# Tuning a minibinder against a YlbF family regulator

The target, a YlbF family regulator: MEKVLKLAEKLGQEIRRHERYRLLREAEDKVLADPEAKQIQDDLEKQLQRIRKLEQEMKPIEVADKRELSRLQELAARNPGLKDLLRAQADYFEMMNKVNNTILMALAPSDEEKGDDQSAGVSSS

The starting binder, 89 residues long: HRRLTRRQKRLRLLQLLNQIESYFEASGGNPYVFSAYLEILAERLAEQGDDEAQEIVSELLERLGGDMTPAEVEALVREAEERIRRAAQ

The two are predicted to dock like this:
């Protein structure tokens, strides 16, 4: 167990030093420091939470609710800081998916062995 | 035509499935966020020359509407995942 945890720590240190992680942190900080971007992000999150709650309670989603969602998404699409954040997030998630797939491929048996687990089913969130 | 083994093709398609699921989860079902992630994925797939995967992602993007609720986005994602599983058989 200790050897596995030491390698995981070393991997985390390398990920932290990677350009994709650094750019993600910079994009997050830029949005946090931009009142307009932060307001759009918060309003969009609140509207999505409202819609999820209505769906969970099996209540109708009204035209006004969808119209507000579309309005907030239009604002987000025009905001340069939020666009940069989305790009950085996608780049970071791509790297993390490659890391996860590399680990899973190292666990995978040869073609003659039965692969009975969904080795890609383990989430790393 | 047969550059990849059956196992290699299956693994590549399962990797695509996992990436779509990861983007959906990370987006929280937000159609704006999810479509932005998928546009970046399509760009990467074009760079790799993966026509089959790019077609799947492009069709998902065409169907994704900006006024979809998270539940509607999830239903669309489950359809795309089913298509990928069938292709991986």
């Amino acid at each position: 167990m200790e050897k596995v945890l030491k390698l995981a720590e070393k991997l985390g240190q390398e990920i932290r030093r990677h350009e994709r992680y650094r750019l993600l942190r910079e994009a997050e900080d830029k949005v946090l420091a931009d009142p307009e971007a932060k307001q759009i992000q918060d309003d969009l999150e609140k509207q999505l939470q409202r819609i999820r709650k209505l769906e969970q309670e099996m209540k109708p989603i009204e035209v006004a609710d969808k119209r507000e969602l579309s309005r907030l998404q239009e604002l987000a699409a025009r905001n340069p800081g939020l666009k940069d954040l989305l790009r950085a997030q996608a780049d970071y998630f791509e790297m993390m998916n490659k890391v996860n797939n590399t680990i899973l491929m190292a666990l995978a048996p040869s073609d003659e062995e039965k692969g009975d687990d969904q080795s890609a089913g383990v989430s790393s969130s | 035509h047969r550059r990849l083994t059956r196992r290699q093709k299956r693994l590549r398609l399962l990797q695509l499935l996992n990436q779509i699921e990861s983007y959906f989860e990370a987006s929280g079902g937000n159609p704006y966020v999810f479509s932005a992630y998928l546009e970046i994925l399509a760009e990467r797939l074009a760079e790799q020359g993966d026509d089959e995967a790019q077609e799947i992602v492009s069709e998902l993007l065409e169907r994704l509407g900006g006024d979809m609720t998270p539940a509607e986005v999830e239903a669309l994602v489950r359809e795309a995942e089913e298509r990928i599983r069938r292709a991986a058989q």

The site is mostly helical. The binder's first two helices cover target Leu86, Ala90 and Phe93, with salt bridges to target Arg87, Asp91 and Glu94 alongside. The start of its fourth helix and the preceding loop meet target Leu48, Ile51, Arg52 and Glu55.

Every structure and outcome here is computed, not measured. Residues belong to the binder unless labelled as the target's, and the starting binder is the first running best.

## Mutant 1

Problem: Suppose we change Gly66 to Pro. What happens to binding?

Solution: Probably very little, so Gly stays. Both residues only graze target Ser70 and Gln73 from their loop.

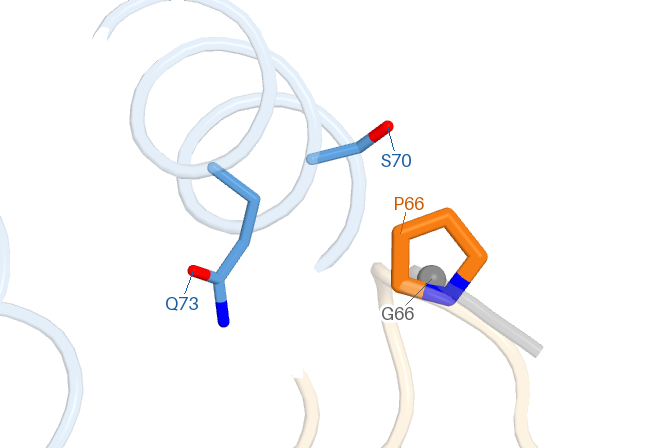
Gly66 to Pro near target Ser70 and Gln73, with the old residue gray, the new orange and the target's blue. Here and below, any dashes link polar atoms that lie close in one sampled model; the text counts only contacts that most of the models share.

## Mutant 2

Problem: Is Tyr37 to Phe expected to enhance or reduce affinity?

Solution: Neither is expected, and Tyr stays. Phe loses the hydrogen bond to target Gln89 and contact with target Leu86 but still covers target Ala90 and Phe93, suggesting the ring matters more than the hydroxyl.

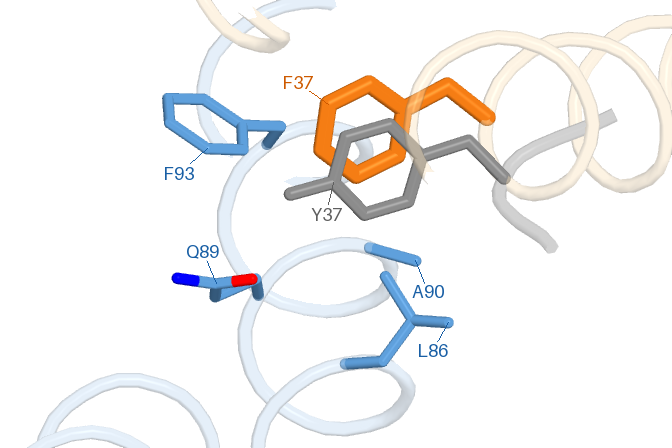
Tyr37 to Phe with target Leu86, Gln89, Ala90 and Phe93.

## Mutant 3

Problem: True or false: Ile40 to Val changes binding very little.

Solution: False; predicted binding improves greatly, giving a new running best. Both residues rest on target Arg87 and Ala90 from helix 2. The smaller Val may let helix 1 settle closer, since Asn18 and Gln19 gain hydrogen bonds to target Asn97, and Tyr23 now packs against target Ala90.

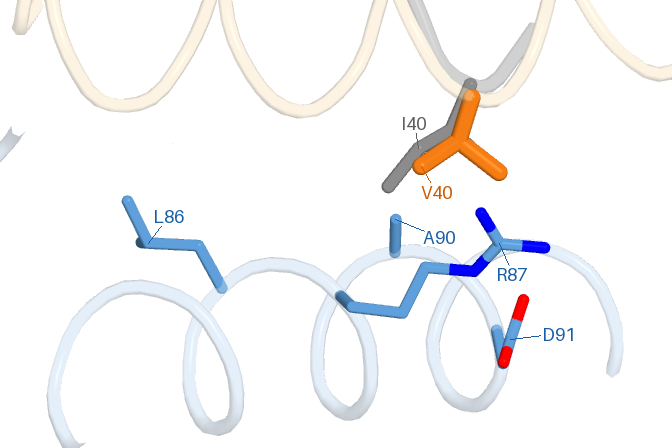
Ile40 to Val with target Arg87 and Ala90.

## Mutant 4

Problem: Suppose we introduce Tyr23 to Phe, Tyr37 to Phe, Glu43 to Leu and Glu72 to Gln. How does binding respond?

Solution: It probably weakens sharply. Position 23 loses its hydrogen bond to the backbone of target Ala90, and salt bridges to target Arg87 and Lys66 disappear. Phe37 alone is tolerated, which points to the other substitutions or the combination.

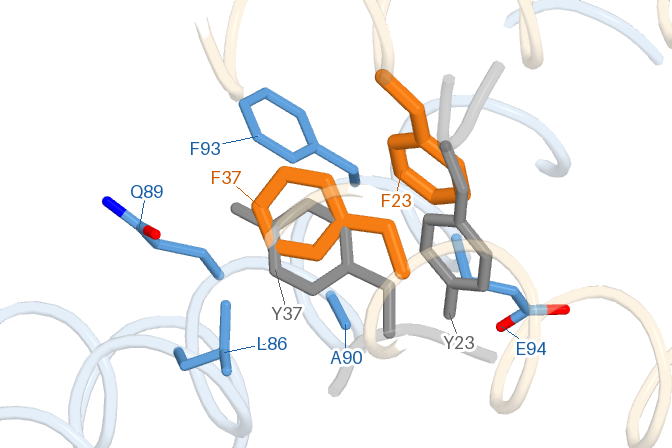
Tyr37 to Phe and Tyr23 to Phe with target Ala90 and Phe93.

## Mutant 5

Problem: Should Asn18 to Ser, Gln19 to His and Asn30 to His raise or lower affinity?

Solution: They are expected to lower it. Hydrogen bonds to target Asn97 and Asn101 persist, and His30 reaches more target leucines, so the contacts leave the decline unexplained.

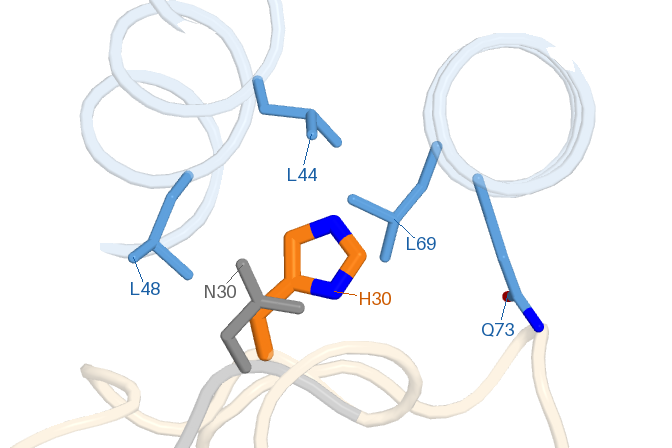
Asn30 to His with target Leu44, Leu48 and Leu69.

## Mutant 6

Problem: True or false: Tyr32 to Phe, Ala36 to Phe, Gln54 to Glu and Leu64 to Met hardly alter binding.

Solution: True, by prediction, so none is kept. Phe32 adds contact with target Leu44 and Phe36 with target Lys83 and Arg87, perhaps offset by lost hydrogen bonds to target Ala76 and Asn97. Positions 54 and 64 lie off the interface.

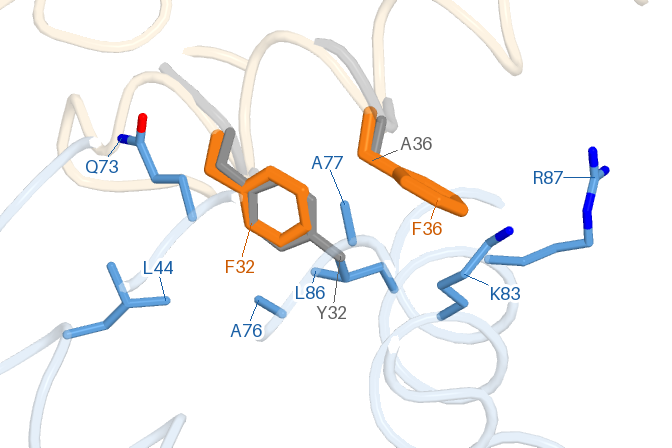
Tyr32 to Phe and Ala36 to Phe with target Leu44, Lys83 and Leu86.

## Mutant 7

Problem: Suppose we change Tyr37 to His. What happens to binding?

Solution: It probably weakens. His retains target Ala90 and Phe93 but loses target Leu86 and Gln89. A smaller, more polar ring seems to suit this largely nonpolar patch less well than Tyr or Phe.

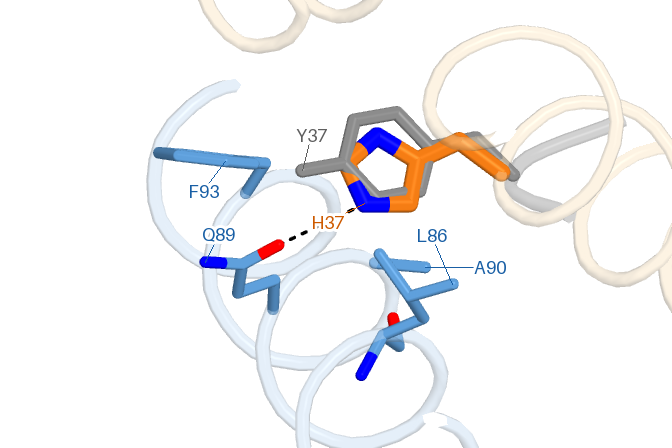
Tyr37 to His with target Leu86, Gln89, Ala90 and Phe93.

## Mutant 8

Problem: Are Ser22 to Ala, Ala36 to Asp and Thr69 to Gln affinity-enhancing or affinity-reducing?

Solution: They are expected to be strongly reducing. No reliable bound arrangement emerges, so explanations are guesses. Asp36 would put charge against target Leu86, while Gln69 might disrupt the fit Thr has with target Ile51, Glu55 and Ile61.

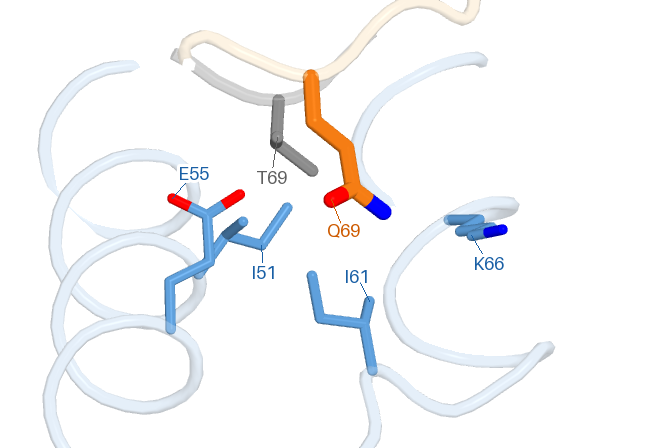
Thr69 to Gln with target Ile51, Glu55 and Ile61.

## Mutant 9

Problem: True or false: Arg7 to Lys, Arg10 to Tyr, Arg44 to Lys and Gln89 to Ser leave binding much the same.

Solution: False; predicted binding deteriorates. Despite keeping their charge, position 44 loses salt bridges to target Asp91 and Glu94, and position 7 its bridge to target Asp111. Arginine's reach may matter. Positions 10 and 89 make no lasting contact.

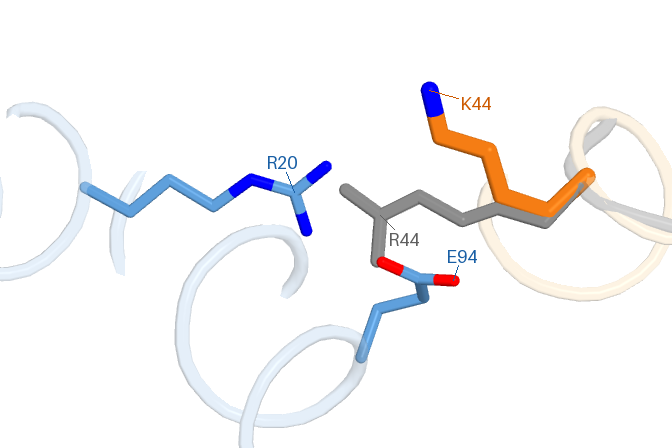
Arg44 to Lys with target Arg20 and Glu94, the old binder overlaid on the new pose.

## Mutant 10

Problem: Suppose we introduce Gln15 to Asn, Ala36 to Val and Gly66 to Pro. How does binding respond?

Solution: It likely improves, and all three join the running best. Asn15 gains a hydrogen bond to target Asn101, and Val36 offers target Leu86 more nonpolar surface. Either could contribute, whereas Pro66 alone does little.

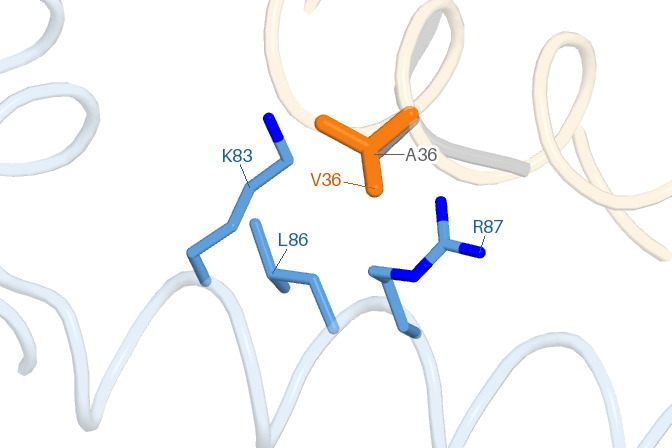
Ala36 to Val with target Lys83, Leu86 and Arg87.

## Mutant 11

Problem: Should Gln19 to Met, Ala26 to Lys and Val33 to Ala raise or lower affinity?

Solution: They are expected to raise it, and all are kept. Met19 lies against target Glu94 and Asn97 without Gln's hydrogen bond, while Lys26 still meets target Phe93 and Ala33 target Leu86. With the partners unchanged, the cause is unclear.

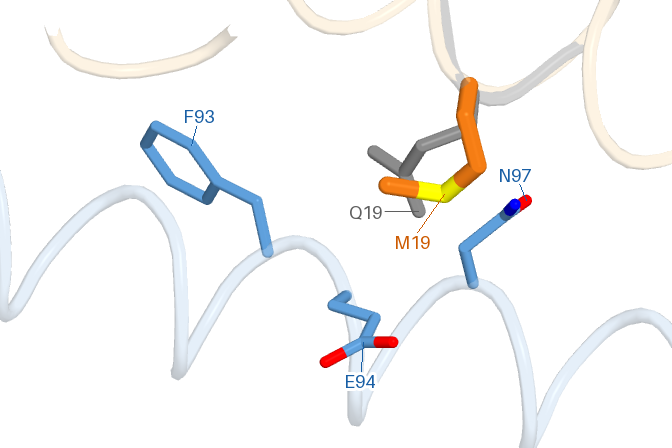
Gln19 to Met with target Phe93, Glu94 and Asn97.

## Mutant 12

Problem: True or false: Pro66 to Leu, Met68 to Asn, Ala71 to Gly and Glu81 to Ala change binding very little.

Solution: False; modelled binding improves, making this the running best. Leu66 packs against target Gln73, which Pro only brushes, and Asn18 regains its hydrogen bond to target Asn97. Gly71 preserves a backbone bond to target Glu55, while positions 68 and 81 make little or no contact. No single substitution can take the credit.

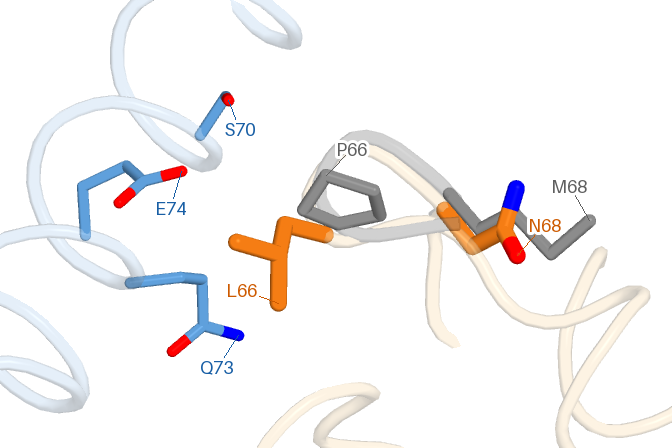
Pro66 to Leu and Met68 to Asn with target Ser70, Gln73 and Glu74.

## Mutant 13

Problem: Suppose we introduce Tyr23 to Met, Asn30 to Glu, Asp67 to Ile and Pro70 to Ile. What happens to binding?

Solution: It probably weakens greatly. The binder shifts: Met23 loses target Phe93 and the bond to target Ala90, Ile67 leaves target Lys66, and Ile70 releases target Leu48 and Ile51. Glu30 keeps Asn's partners, so the other three look more suspect.

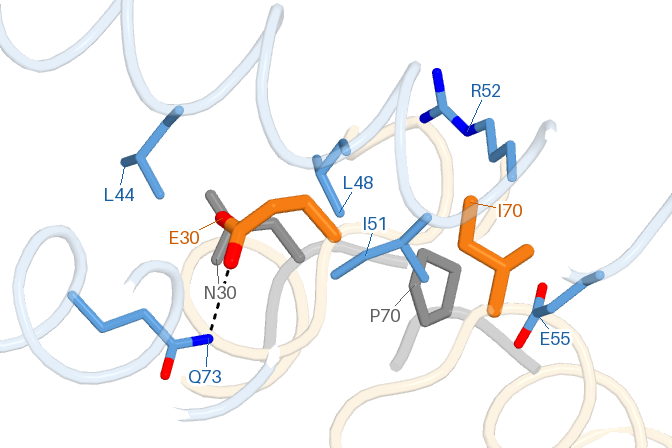
Pro70 to Ile and Asn30 to Glu with target Leu48, Ile51, Arg52 and Gln73.

## Mutant 14

Problem: Are Glu25 to Asp, Ser27 to Val and Tyr37 to Trp expected to enhance or reduce affinity?

Solution: A reduction is expected. Trp37 covers the same patch as Tyr, but Tyr23 loses its hold on target Ala90, possibly crowded by the larger ring. Positions 25 and 27 scarcely engage the target.

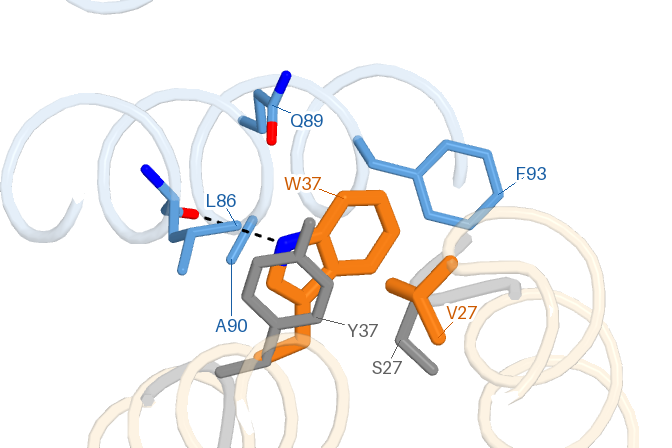
Tyr37 to Trp and Ser27 to Val with target Leu86, Ala90 and Phe93.

## Mutant 15

Problem: True or false: Asn18 to Ala, Ser22 to Val, Lys26 to Ile and Tyr32 to Thr hardly alter binding.

Solution: False; predicted binding deteriorates badly. Ala18 forfeits hydrogen bonds to target Asn97 and Asn101, and the short Thr32 misses target Ala76 and Leu86. Both losses plausibly matter. Ile26 retains target Phe93, and Val22 makes no lasting contact.

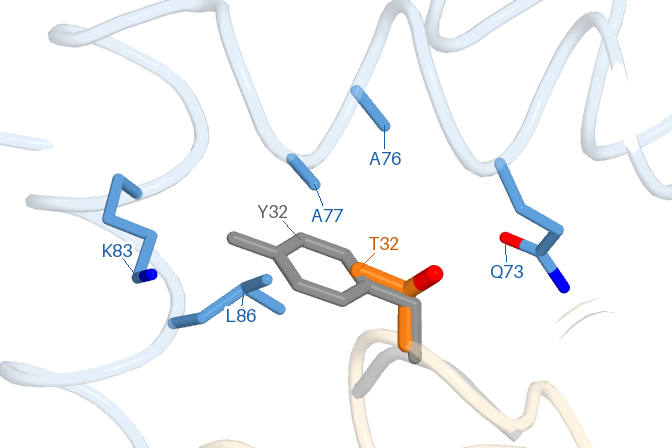
Tyr32 to Thr with target Gln73, Ala76, Ala77 and Leu86.

## Mutant 16

Problem: Suppose we introduce Arg7 to His, Val40 to Ile, Asp67 to Leu and Pro70 to Ser. How does binding respond?

Solution: It likely becomes far weaker. The binder moves, Ser70 loses proline's packing against target Leu48, Ile51 and Arg52, and Leu67 leaves target Lys66. Ile40 keeps its partners but undoes mutant 3, probably adding to the cost. Position 7 stays unengaged.

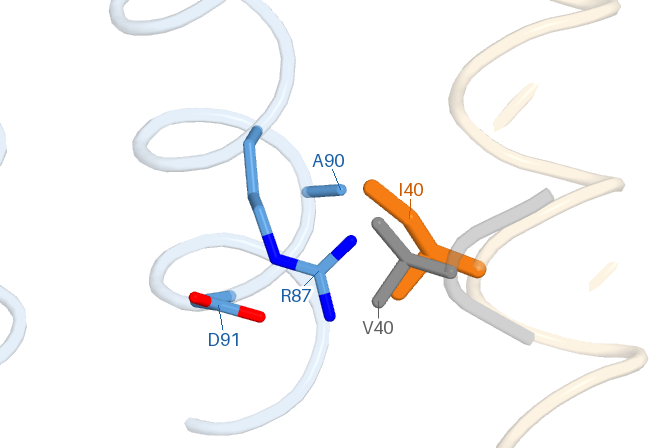
Val40 to Ile with target Arg87, Ala90 and Asp91.

## Mutant 17

Problem: Should Tyr23 to His, Tyr32 to Phe and Gly71 to Arg raise or lower affinity?

Solution: They are expected to lower it steeply. Phe32 keeps its contacts and Arg71 gains some with target Glu55, but His23 loses target Ala90, the binder shifts, and Arg44's bridge to target Glu94 breaks. Replacing Tyr23 is again a suspect, though never tested alone.

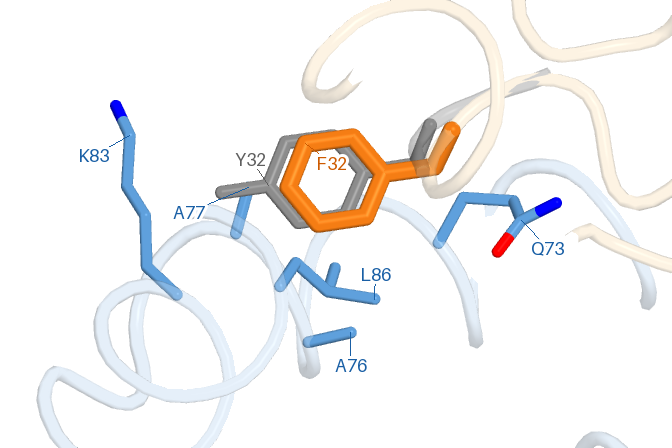
Tyr32 to Phe with target Gln73, Ala76, Ala77 and Leu86.

## Mutant 18

Problem: True or false: compared with the running best, Glu43 to Asn changes binding very little.

Solution: True, as modelled, and Glu stays. Its salt bridge to target Arg87 vanishes with little effect, perhaps because water competes well for such charges.

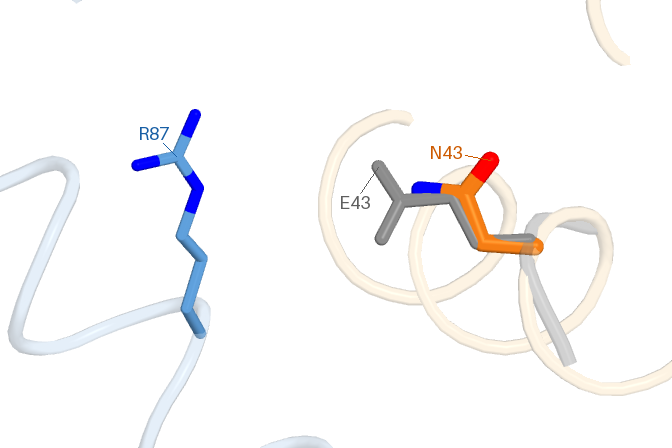
Glu43 to Asn with target Arg87.

## Mutant 19

Problem: Suppose we change Pro70 to Leu. What happens to binding?

Solution: It probably weakens. Leu keeps target Arg52 but loses target Leu48 and Ile51. Being nonpolar seems insufficient: proline's compact, rigid ring may both fit this surface and steady the start of helix 4.

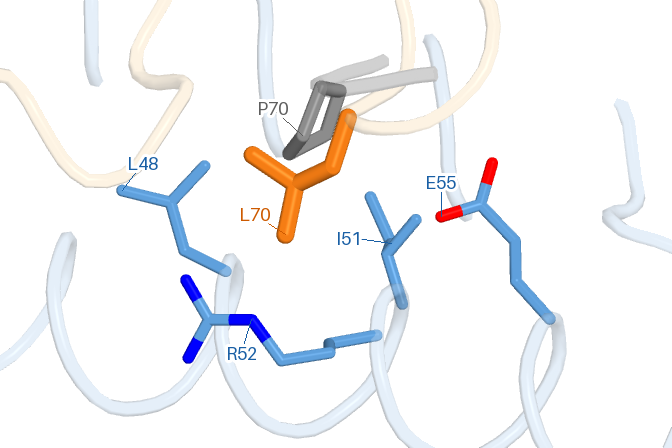
Pro70 to Leu with target Leu48, Ile51 and Arg52.

## What this target wants

The overall best is mutant 12, which also carries the substitutions of mutants 3, 10 and 11 and is predicted to bind far better than the start.

Its sequence: HRRLTRRQKRLRLLNLLNMIESYFEKSGGNPYAFSVYLEVLAERLAEQGDDEAQEIVSELLERLGLDNTPGEVEALVREAAERIRRAAQ

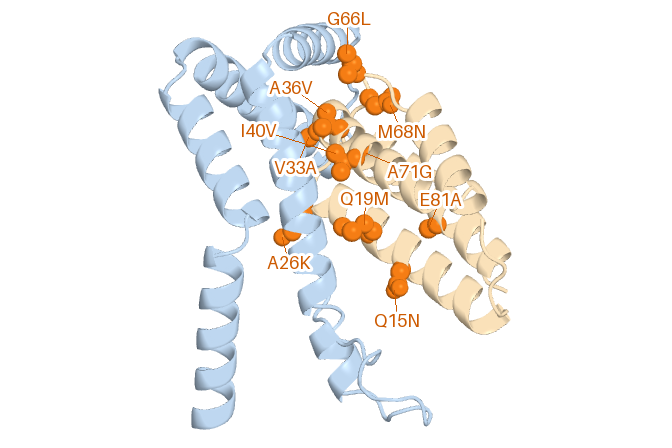
The final complex, with the target pale blue, the binder pale orange and side chains that differ from the start as orange spheres.

The predictions favor closely fitted nonpolar side chains over target Leu86, Ala90 and Phe93. The clearest preferences are Val over Ile at 40 and Tyr or Phe over His at 37. Tyr23, bonded to the backbone of target Ala90, and an aromatic ring at 32 also appear important, though that evidence comes from combined substitutions.

At the other patch, they favor Pro70 against target Leu48, Ile51 and Arg52, with Thr69 and Gly71 hydrogen-bonding to target Glu55 in the best design. Among polar contacts, Arg44 facing target Asp91 and Glu94 and Asn18 facing target Asn97 and Asn101 seem worth keeping, while Glu43's salt bridge looks dispensable.

The predictions argue against replacing Pro70 and, less directly, against replacing Tyr23, putting Trp at 37 or placing Asp at 36. Fit appears to count for more than added bulk.